Engineer: The target is a sterol-binding protein from Saprospirales: MTFEEFKAGVEKAGAKAPNLGKSLKLNLDEGTIHIDMTGDNGAVVTEEDKEADTVVTTNVDTLDQLRTGQLNPMMAMMGGKVKIKGDMGLAMKLQGLLS

The starting nanobody, numbered sequentially rather than by an antibody scheme, is: QVQLVESGGGLVQPGGSLRLSCAASGFEDSGLIIDFMGWFRQAPGQGLEAVAAIDVRSGRTYYADSVKGRFTISRDNSKNTLYLQMNSLRAEDTAVYYCAAETSSYDYGPIFELYWGQGTLVTVSS

In silico complex, binder last:
């Protein structure tokens, strides 16, 4: 899966995102995706490398493996394939957006 | 309602010990199978750090290098309760500790979800 294909999926999922009053940044090896969920008309998704309330560091291959069940999420975090920084309240709500 | 409730946090001196508990409830009633449980921690201003995990089926355990030999993860299947025994505590172990459960649903095959507790604060200080 390419970065552009992944970003398109995030944009589609983000159109349905509720206003959580917060922003998420995906720091991927392939590029940056910033997801602003502070609006009432879905998330604003850009490639800007700017601050976010929660930052997830990983890559597209890892996220695709998690989506397809090829990689266990607990083991991905134990092995350092997914790193999370910032607001844990937001991180706890995000699994629906990534699945 | 699925729920993870941590307890056992508090203030302890360097070199001391604490035992954290995490009670899991509502998963079976929701059609969810717990595959893994684990402990994560977040110190002020820091990223989330994985501490330890246990494979519920096999009993196999995993530890971060920073806690190996000092911390022991265990689970009581009859009480559906996860534990973290923390020995030889250091100031750098100060953090909010979160219990996590990874589940699967027989309806959705390999799709995994993580559920998190509210956290319990551990402070290691003189």
């Amino acid at each position: 899966m390419t970065f552009e294909e992944f970003k398109a999926g995030v944009e589609k999922a983000g159109a349905k995102a509720p206003n959580l009053g917060k922003s998420l940044k995906l720091n991927l090896d392939e590029g940056t995706i910033h997801i602003d969920m502070t609006g009432d008309n879905g998330a604003v998704v850009t490639e800007e490398d700017k601050e976010a309330d929660t930052v997830v560091t990983t890559n597209v291959d890892t996220l695709d493996q998690l989506r397809t069940g090829q990689l266990n999420p607990m083991m991905a975090m134990m092995g350092g394939k997914v790193k999370i920084k910032g607001d844990m309240g937001l991180a706890m709500k995000l699994q629906g957006l990534l699945s | 309602q699925v729920q993870l409730v941590e307890s056992g946090g508090g203030l302890v001196q360097p070199g001391g010990s604490l035992r954290l508990s995490c009670a899991a409830s509502g998963f079976e009633d929701s059609g969810l199978i717990i595959d893994f449980m684990g402990w994560f921690r977040q110190a002020p201003g820091q990223g989330l750090e994985a501490v330890a995990a246990i494979d519920v089926r096999s009993g196999r355990t995993y530890y971060a290098d920073s806690v190996k030999g000092r911390f022991t993860i265990s689970r009581d299947n009859s009480k559906n309760t996860l534990y973290l025994q923390m020995n030889s505590l250091r100031a750098e172990d100060t953090a909010v500790y979160y219990c996590a459960a990874e589940t699967s649903s027989y309806d959705y095959g390999p799709i995994f979800e993580l559920y998190w507790g509210q956290g319990t604060l551990v402070t290691v200080s003189s």

Analyst: Every structure and change in binding described here is a prediction, not a measurement.

Engineer: What does A101F do? The binder's Ala101, in CDR3, has no lasting contact with the target.

Analyst: The mutant ranks better than the start, so A101F is carried forward. Phe101 makes no lasting contact either, which leaves the gain unexplained by the interface. The larger side chain may help support the CDR3 loop.

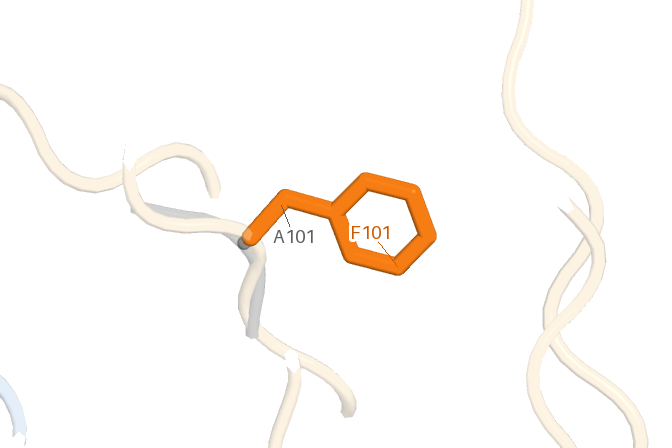
A101F is shown with the old side chain in gray and the new in orange; target residues, blue in close-ups, are too distant to appear here. Each close-up shows one of several predicted models, with close polar atoms joined by dashes; only those that persist from model to model count as bonds in the text.

Engineer: In the same loop, Leu114 rests against the target's Pro73, and its backbone hydrogen-bonds to Gln95. How does L114Y fare?

Analyst: It ranks far worse than the best design so far, and leucine stays. Tyrosine reaches the target's Pro73, Met74 and Met92 and hydrogen-bonds to the Met74 backbone, while binder Ala50 picks up Met77. However, the bond to Gln95 goes, and three framework residues lose target contacts: Gln42 with Gly86, Leu48 its packing with Ile84, and Tyr98 with Met88. Fitting the bulky ring probably unseats another part of the interface.

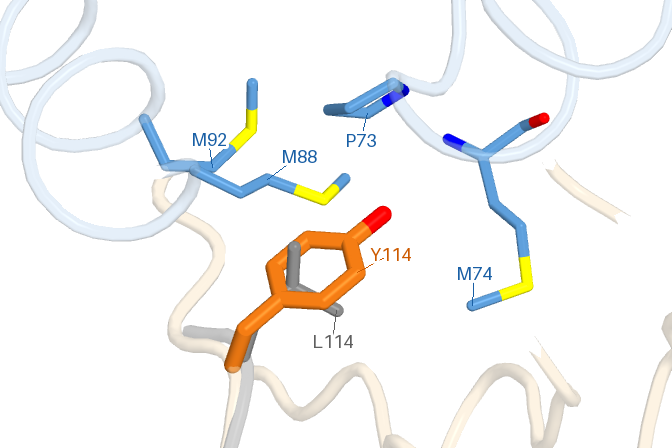
L114Y is shown with target Pro73, Met74, Met88 and Met92, the old binder superimposed on the new pose.

Engineer: What about F36L in CDR1, where Phe36 lies against the target's Asn72, Met74 and Met75?

Analyst: Predicted affinity increases, and F36L joins A101F. Leu36 gives up Asn72 but keeps both methionines, and binder Leu114 now reaches Met74 too. A smaller, branched hydrophobic side chain may fit against these methionines more comfortably than a flat ring.

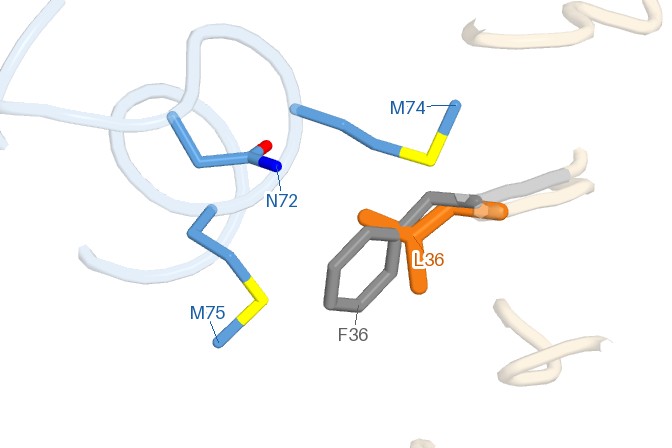
F36L appears beside target Asn72, Met74 and Met75.

Engineer: Phe112 in CDR3 now contacts the target's Gly69, Leu71, Asn72 and Pro73, with a backbone hydrogen bond to Gln95. What happens with F112R?

Analyst: The rank is about the same, so Phe112 remains. Arginine loses Gly69 and Leu71, keeps the other contacts and hydrogen-bonds to Asn72. Binder Glu102 meanwhile loses its own bond to Asn72 and simply lies against it. One hydrogen bond seems to be traded for another, with no net benefit.

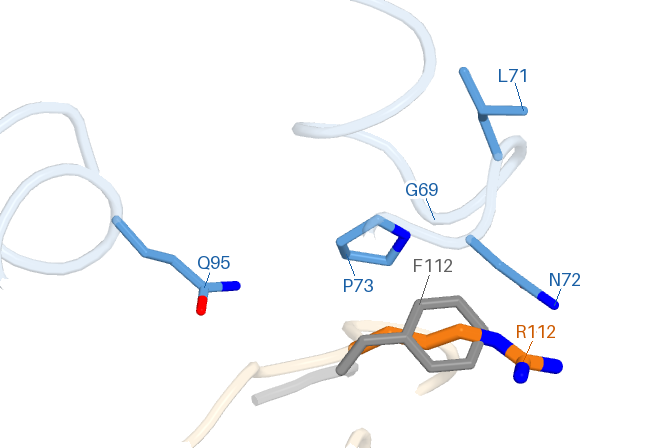
F112R is drawn with target Gly69, Leu71, Asn72, Pro73 and Gln95.

Engineer: And F112H, which offers those same target residues a smaller, polar ring?

Analyst: The predicted effect is neutral, and the substitution is not kept. Histidine holds Asn72, Pro73 and the backbone bond to Gln95, and adds a hydrogen bond to Asn72. Binder Glu102 and Ile111 gain packing against the target's Asn72 and Thr68, respectively. These additions may just offset the loss of Gly69 and Leu71.

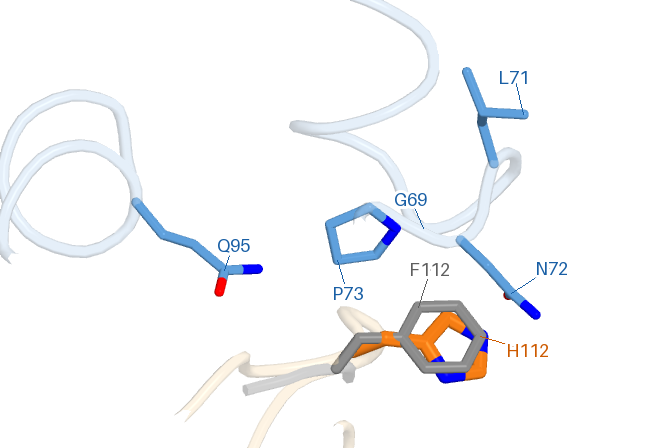
F112H is drawn with target Gly69, Leu71, Asn72, Pro73 and Gln95.

Engineer: Binder Leu114 currently meets both Pro73 and Met74, besides bonding to Gln95. What does L114N give?

Analyst: A large decrease in predicted affinity, so leucine is retained. Asn114 only grazes those three target residues, and binder Tyr98 loses Met88. Asparagine is close to leucine in size but polar, which suggests that this site needs a hydrophobic surface as well as a suitable volume.

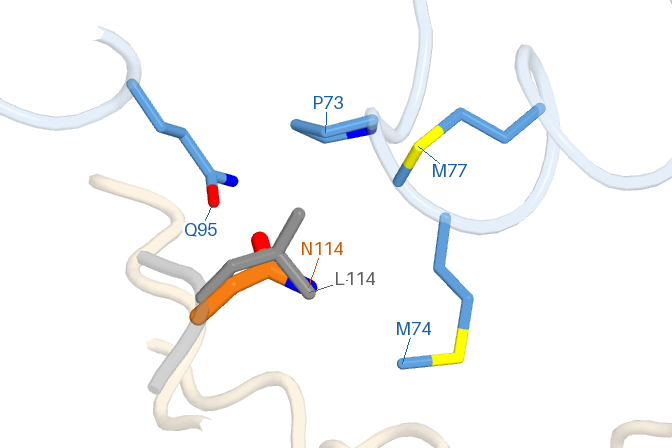
L114N is shown among target Pro73, Met74, Met77 and Gln95.

Engineer: Glu102 in CDR3 hydrogen-bonds to the target's Asn72 and the Met74 backbone, and sits against Pro73 and Met74. Does shortening it with E102D matter?

Analyst: Predicted affinity is essentially unchanged, and Glu102 stays. Aspartate reproduces all those contacts. A carboxylate suits the exposed backbone NH groups at the start of a helix, and apparently either length can deliver it there.

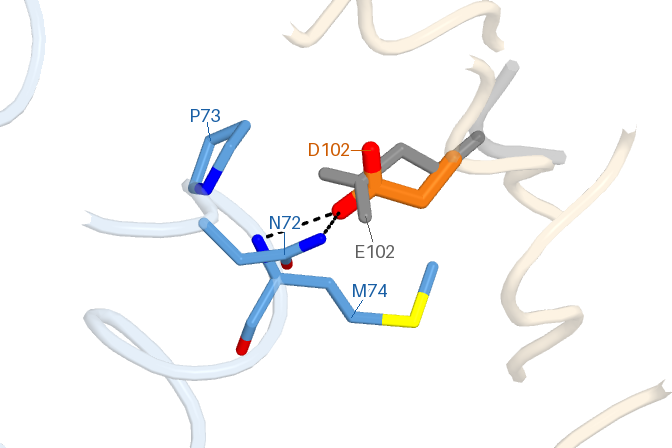
E102D appears with target Asn72, Pro73 and Met74.

Engineer: How about G109P? Gly109, in CDR3, has no persistent partner on the target.

Analyst: It ranks level with the best design so far and is set aside. Pro109 does meet the target's Gly69, but this small contact with a loop, and any stiffening from proline, seem to add little.

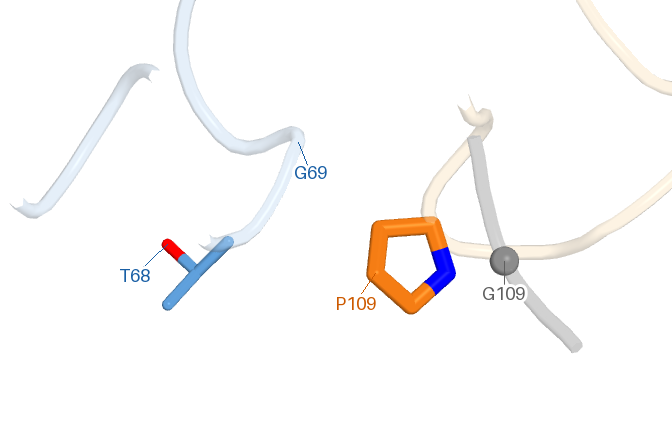
G109P is shown near target Thr68 and Gly69.

Engineer: Its neighbor Pro110 only brushes the target's Gly69. What comes of P110G?

Analyst: The rank hardly moves, and proline stays. Glycine brushes Gly69 just as lightly, while binder Leu114 loses Pro73. This stretch of CDR3 appears to tolerate both added and reduced rigidity.

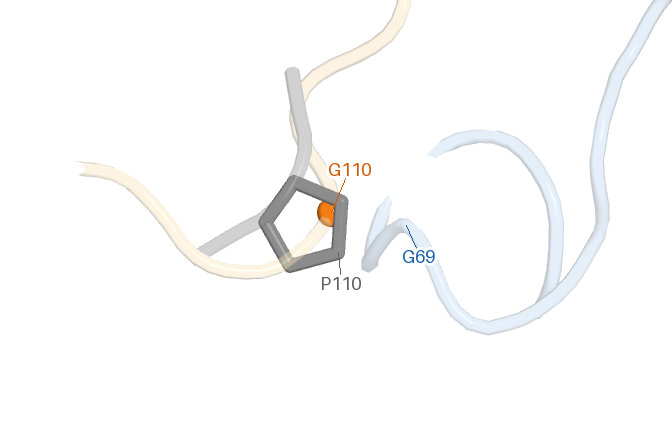
P110G is shown near target Gly69.

Engineer: Glu113, also in CDR3, makes only glancing contact with the target's Gln95. What does reversing its charge with E113R do?

Analyst: The predicted effect is positive, and E113R is carried forward with A101F and F36L. Arg113 is just as marginal a partner for Gln95, so direct contacts don't explain the improvement. The change in charge may improve longer-range electrostatics or the loop's preferred shape.

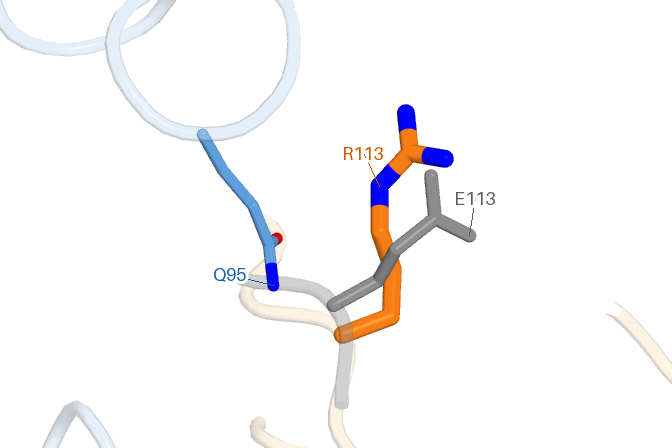
E113R is drawn with target Gln95.

Engineer: Gly38 in CDR1 is just within reach of the target's Met74. How does G38W rank?

Analyst: Far lower, so glycine is kept. The mutant cannot be placed reliably on the target, leaving no new contacts to describe. Position 38 lies between binder Leu36 and Phe40, both of which contact Met74, so tryptophan plausibly fills space that the methionine needs.

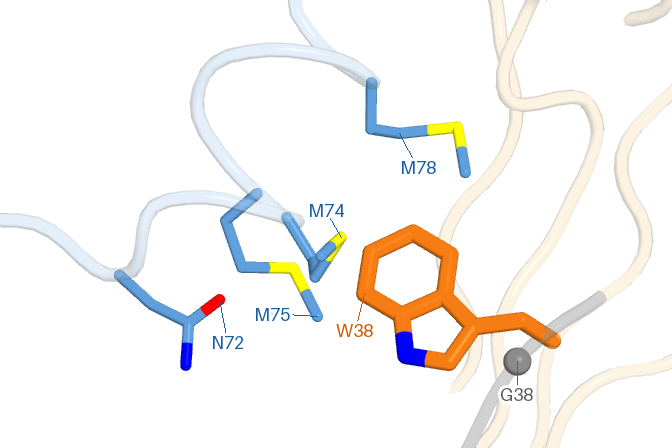
G38W is shown with target Asn72, Met74, Met75 and Met78.

Engineer: Binder Arg113 has only that faint contact with Gln95. What if R113G removes the side chain?

Analyst: Predicted affinity decreases sharply, and arginine stays. Gly113 has no stable target contact, and the binder shifts position. Its Leu36 loses Met75 and its Phe112 loses Gly69 and Leu71, although the Trp116 backbone gains a hydrogen bond to Gln95. Glycine may loosen the backbone between binder Phe112 and Leu114, so a residue with little contact of its own could still position its neighbors.

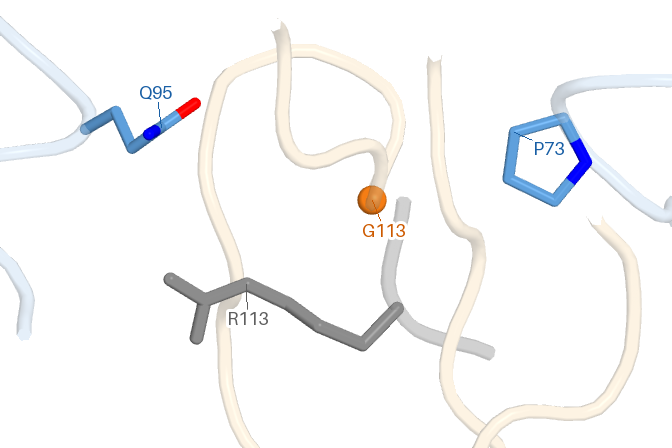
R113G appears with target Pro73 and Gln95.

Engineer: What about M37V? Met37, in CDR1, scarcely reaches the target's Met74.

Analyst: There is no appreciable change in rank, and methionine remains. Val37 is equally peripheral to Met74. This side chain probably faces the nanobody's core, where another hydrophobic residue can serve.

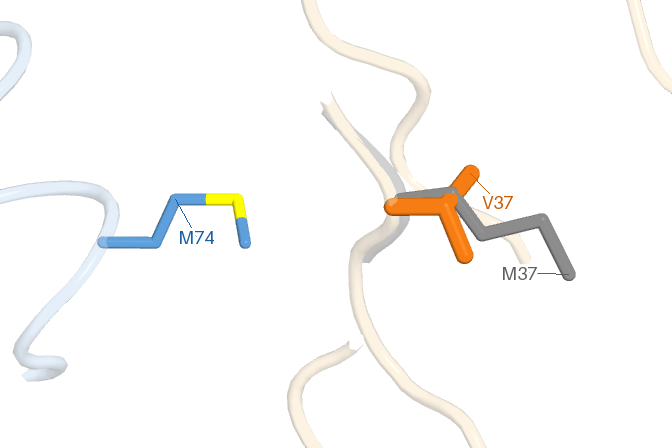
M37V is shown with target Met74.

Engineer: How does R113T compare, putting a small, neutral side chain where the binder's arginine skims Gln95?

Analyst: It ranks about the same, so Arg113 is retained. Threonine also just skims the target's Gln95. Since it matches arginine, a positive charge seems unnecessary. The earlier gain may have come from removing glutamate's negative charge while avoiding glycine's flexibility.

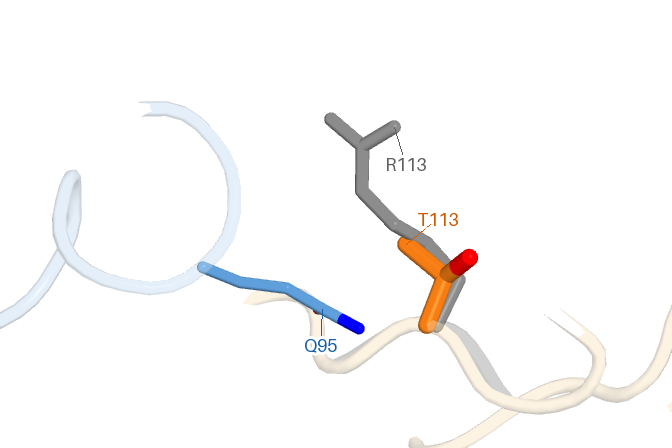
R113T is drawn with target Gln95.

Engineer: In the best design so far, Leu114 contacts the target's Met74 and keeps its backbone bond to Gln95. What is the effect of L114Q?

Analyst: The predicted effect is strongly negative, and leucine stays. Gln114 lies against Pro73 but loses both of those interactions. Binder Glu102 also loses Pro73, and Phe112 loses Leu71. Together with asparagine and tyrosine, this points to a site that favors a medium-sized nonpolar side chain. All three replacements forfeit the backbone bond to Gln95.

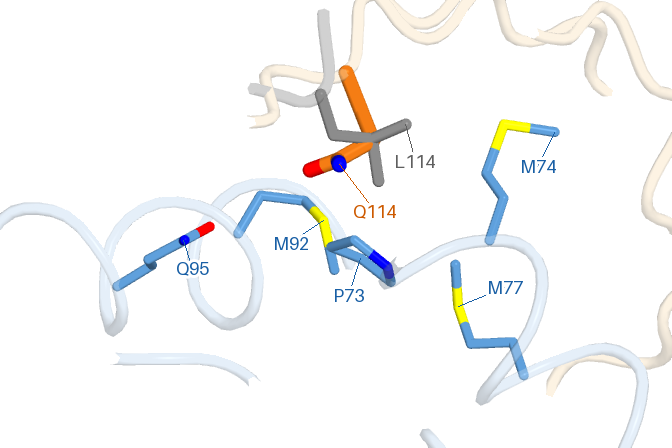
L114Q is shown among target Pro73, Met74, Met77, Met92 and Gln95.

Engineer: F112Y adds a hydroxyl to the binder ring that spans the target's Gly69, Leu71, Asn72 and Pro73. How does it do?

Analyst: Predicted affinity holds steady, and Phe112 is kept. Tyrosine preserves Asn72, Pro73 and the backbone bond to Gln95 but lets go of Gly69 and Leu71, and binder Glu102 loses Pro73. Arginine and histidine preserve the same set, so those shared contacts may be the ones that count.

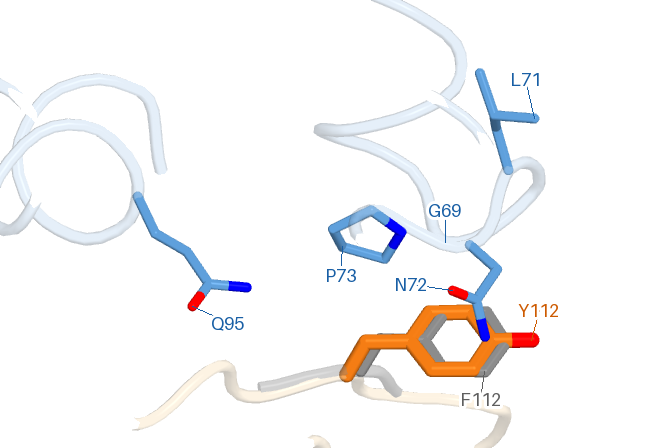
F112Y is drawn with target Gly69, Leu71, Asn72, Pro73 and Gln95.

Engineer: In CDR2, Tyr62 leans on the target's Met78. What happens when Y62F removes its hydroxyl?

Analyst: The mutant ranks on a par with the best design so far and is not adopted. Phe62 has no consistent target contact, which suggests that the tyrosine's contact with Met78 contributes little.

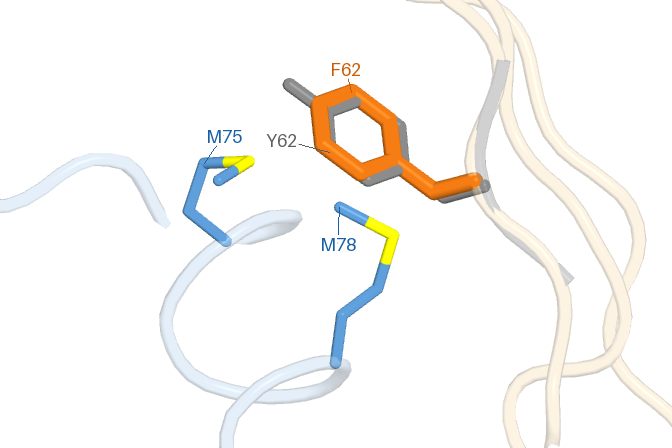
Y62F appears with target Met75 and Met78.

Engineer: Ala53, in CDR2, also touches the target's Met78. What does A53F do?

Analyst: The predicted effect is negligible, so alanine stays. Phe53 still meets Met78, while binder Trp116 gains Met88 and Leu114 loses Met74. There seems to be room for a ring here, but the changes it brings may cancel out.

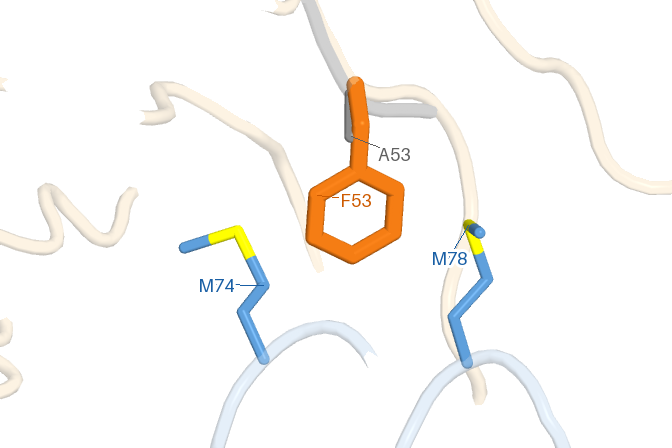
A53F is shown beside target Met74 and Met78.

Engineer: Which design comes out best overall?

Analyst: The one carrying F36L, A101F and E113R, which ranks far better than the start and has a confidently predicted interface: QVQLVESGGGLVQPGGSLRLSCAASGFEDSGLIIDLMGWFRQAPGQGLEAVAAIDVRSGRTYYADSVKGRFTISRDNSKNTLYLQMNSLRAEDTAVYYCAFETSSYDYGPIFRLYWGQGTLVTVSS

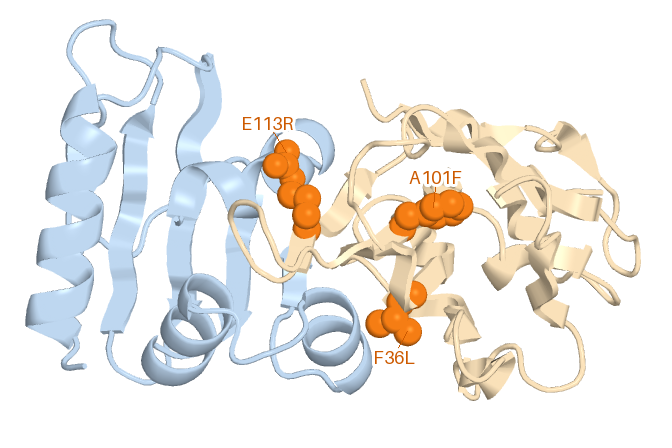
The whole final complex is shown with the target in pale blue, the binder in pale orange and the side chains from F36L, A101F and E113R as orange spheres.

Engineer: What does this target want from a binder?

Analyst: The predictions favor a hydrophobic face fitted to its methionine-rich helices. The binder's Leu36, Phe40 and Leu114 gather around Met74, while Ala50, Ala53 and Tyr62 meet Met78. Binder Tyr98 covers Met88 and Met92, and Trp116 covers Met77 and Met92. Leucine is preferred over phenylalanine at position 36 and over every alternative tried at 114.

Hydrogen bonds accompany that packing. Binder Gln42 bonds to the Gly86 backbone, Leu48 pairs backbones with Ile84, and the backbones of Phe112 and Leu114 bond to Gln95. The framework positions are not varied, so their importance is inferred from contacts alone. At binder position 102, either acidic residue serves Asn72 and the Met74 backbone, while 112 accepts several rings or arginine. With little or no direct contact, phenylalanine is favored over alanine at 101, and arginine or threonine suits 113.

The predictions argue against polar amides or tyrosine at 114, tryptophan at 38, and glutamate or especially glycine at 113. They favor preserving the fit around the target's Met74 and the shape of CDR3 over simply adding contacts.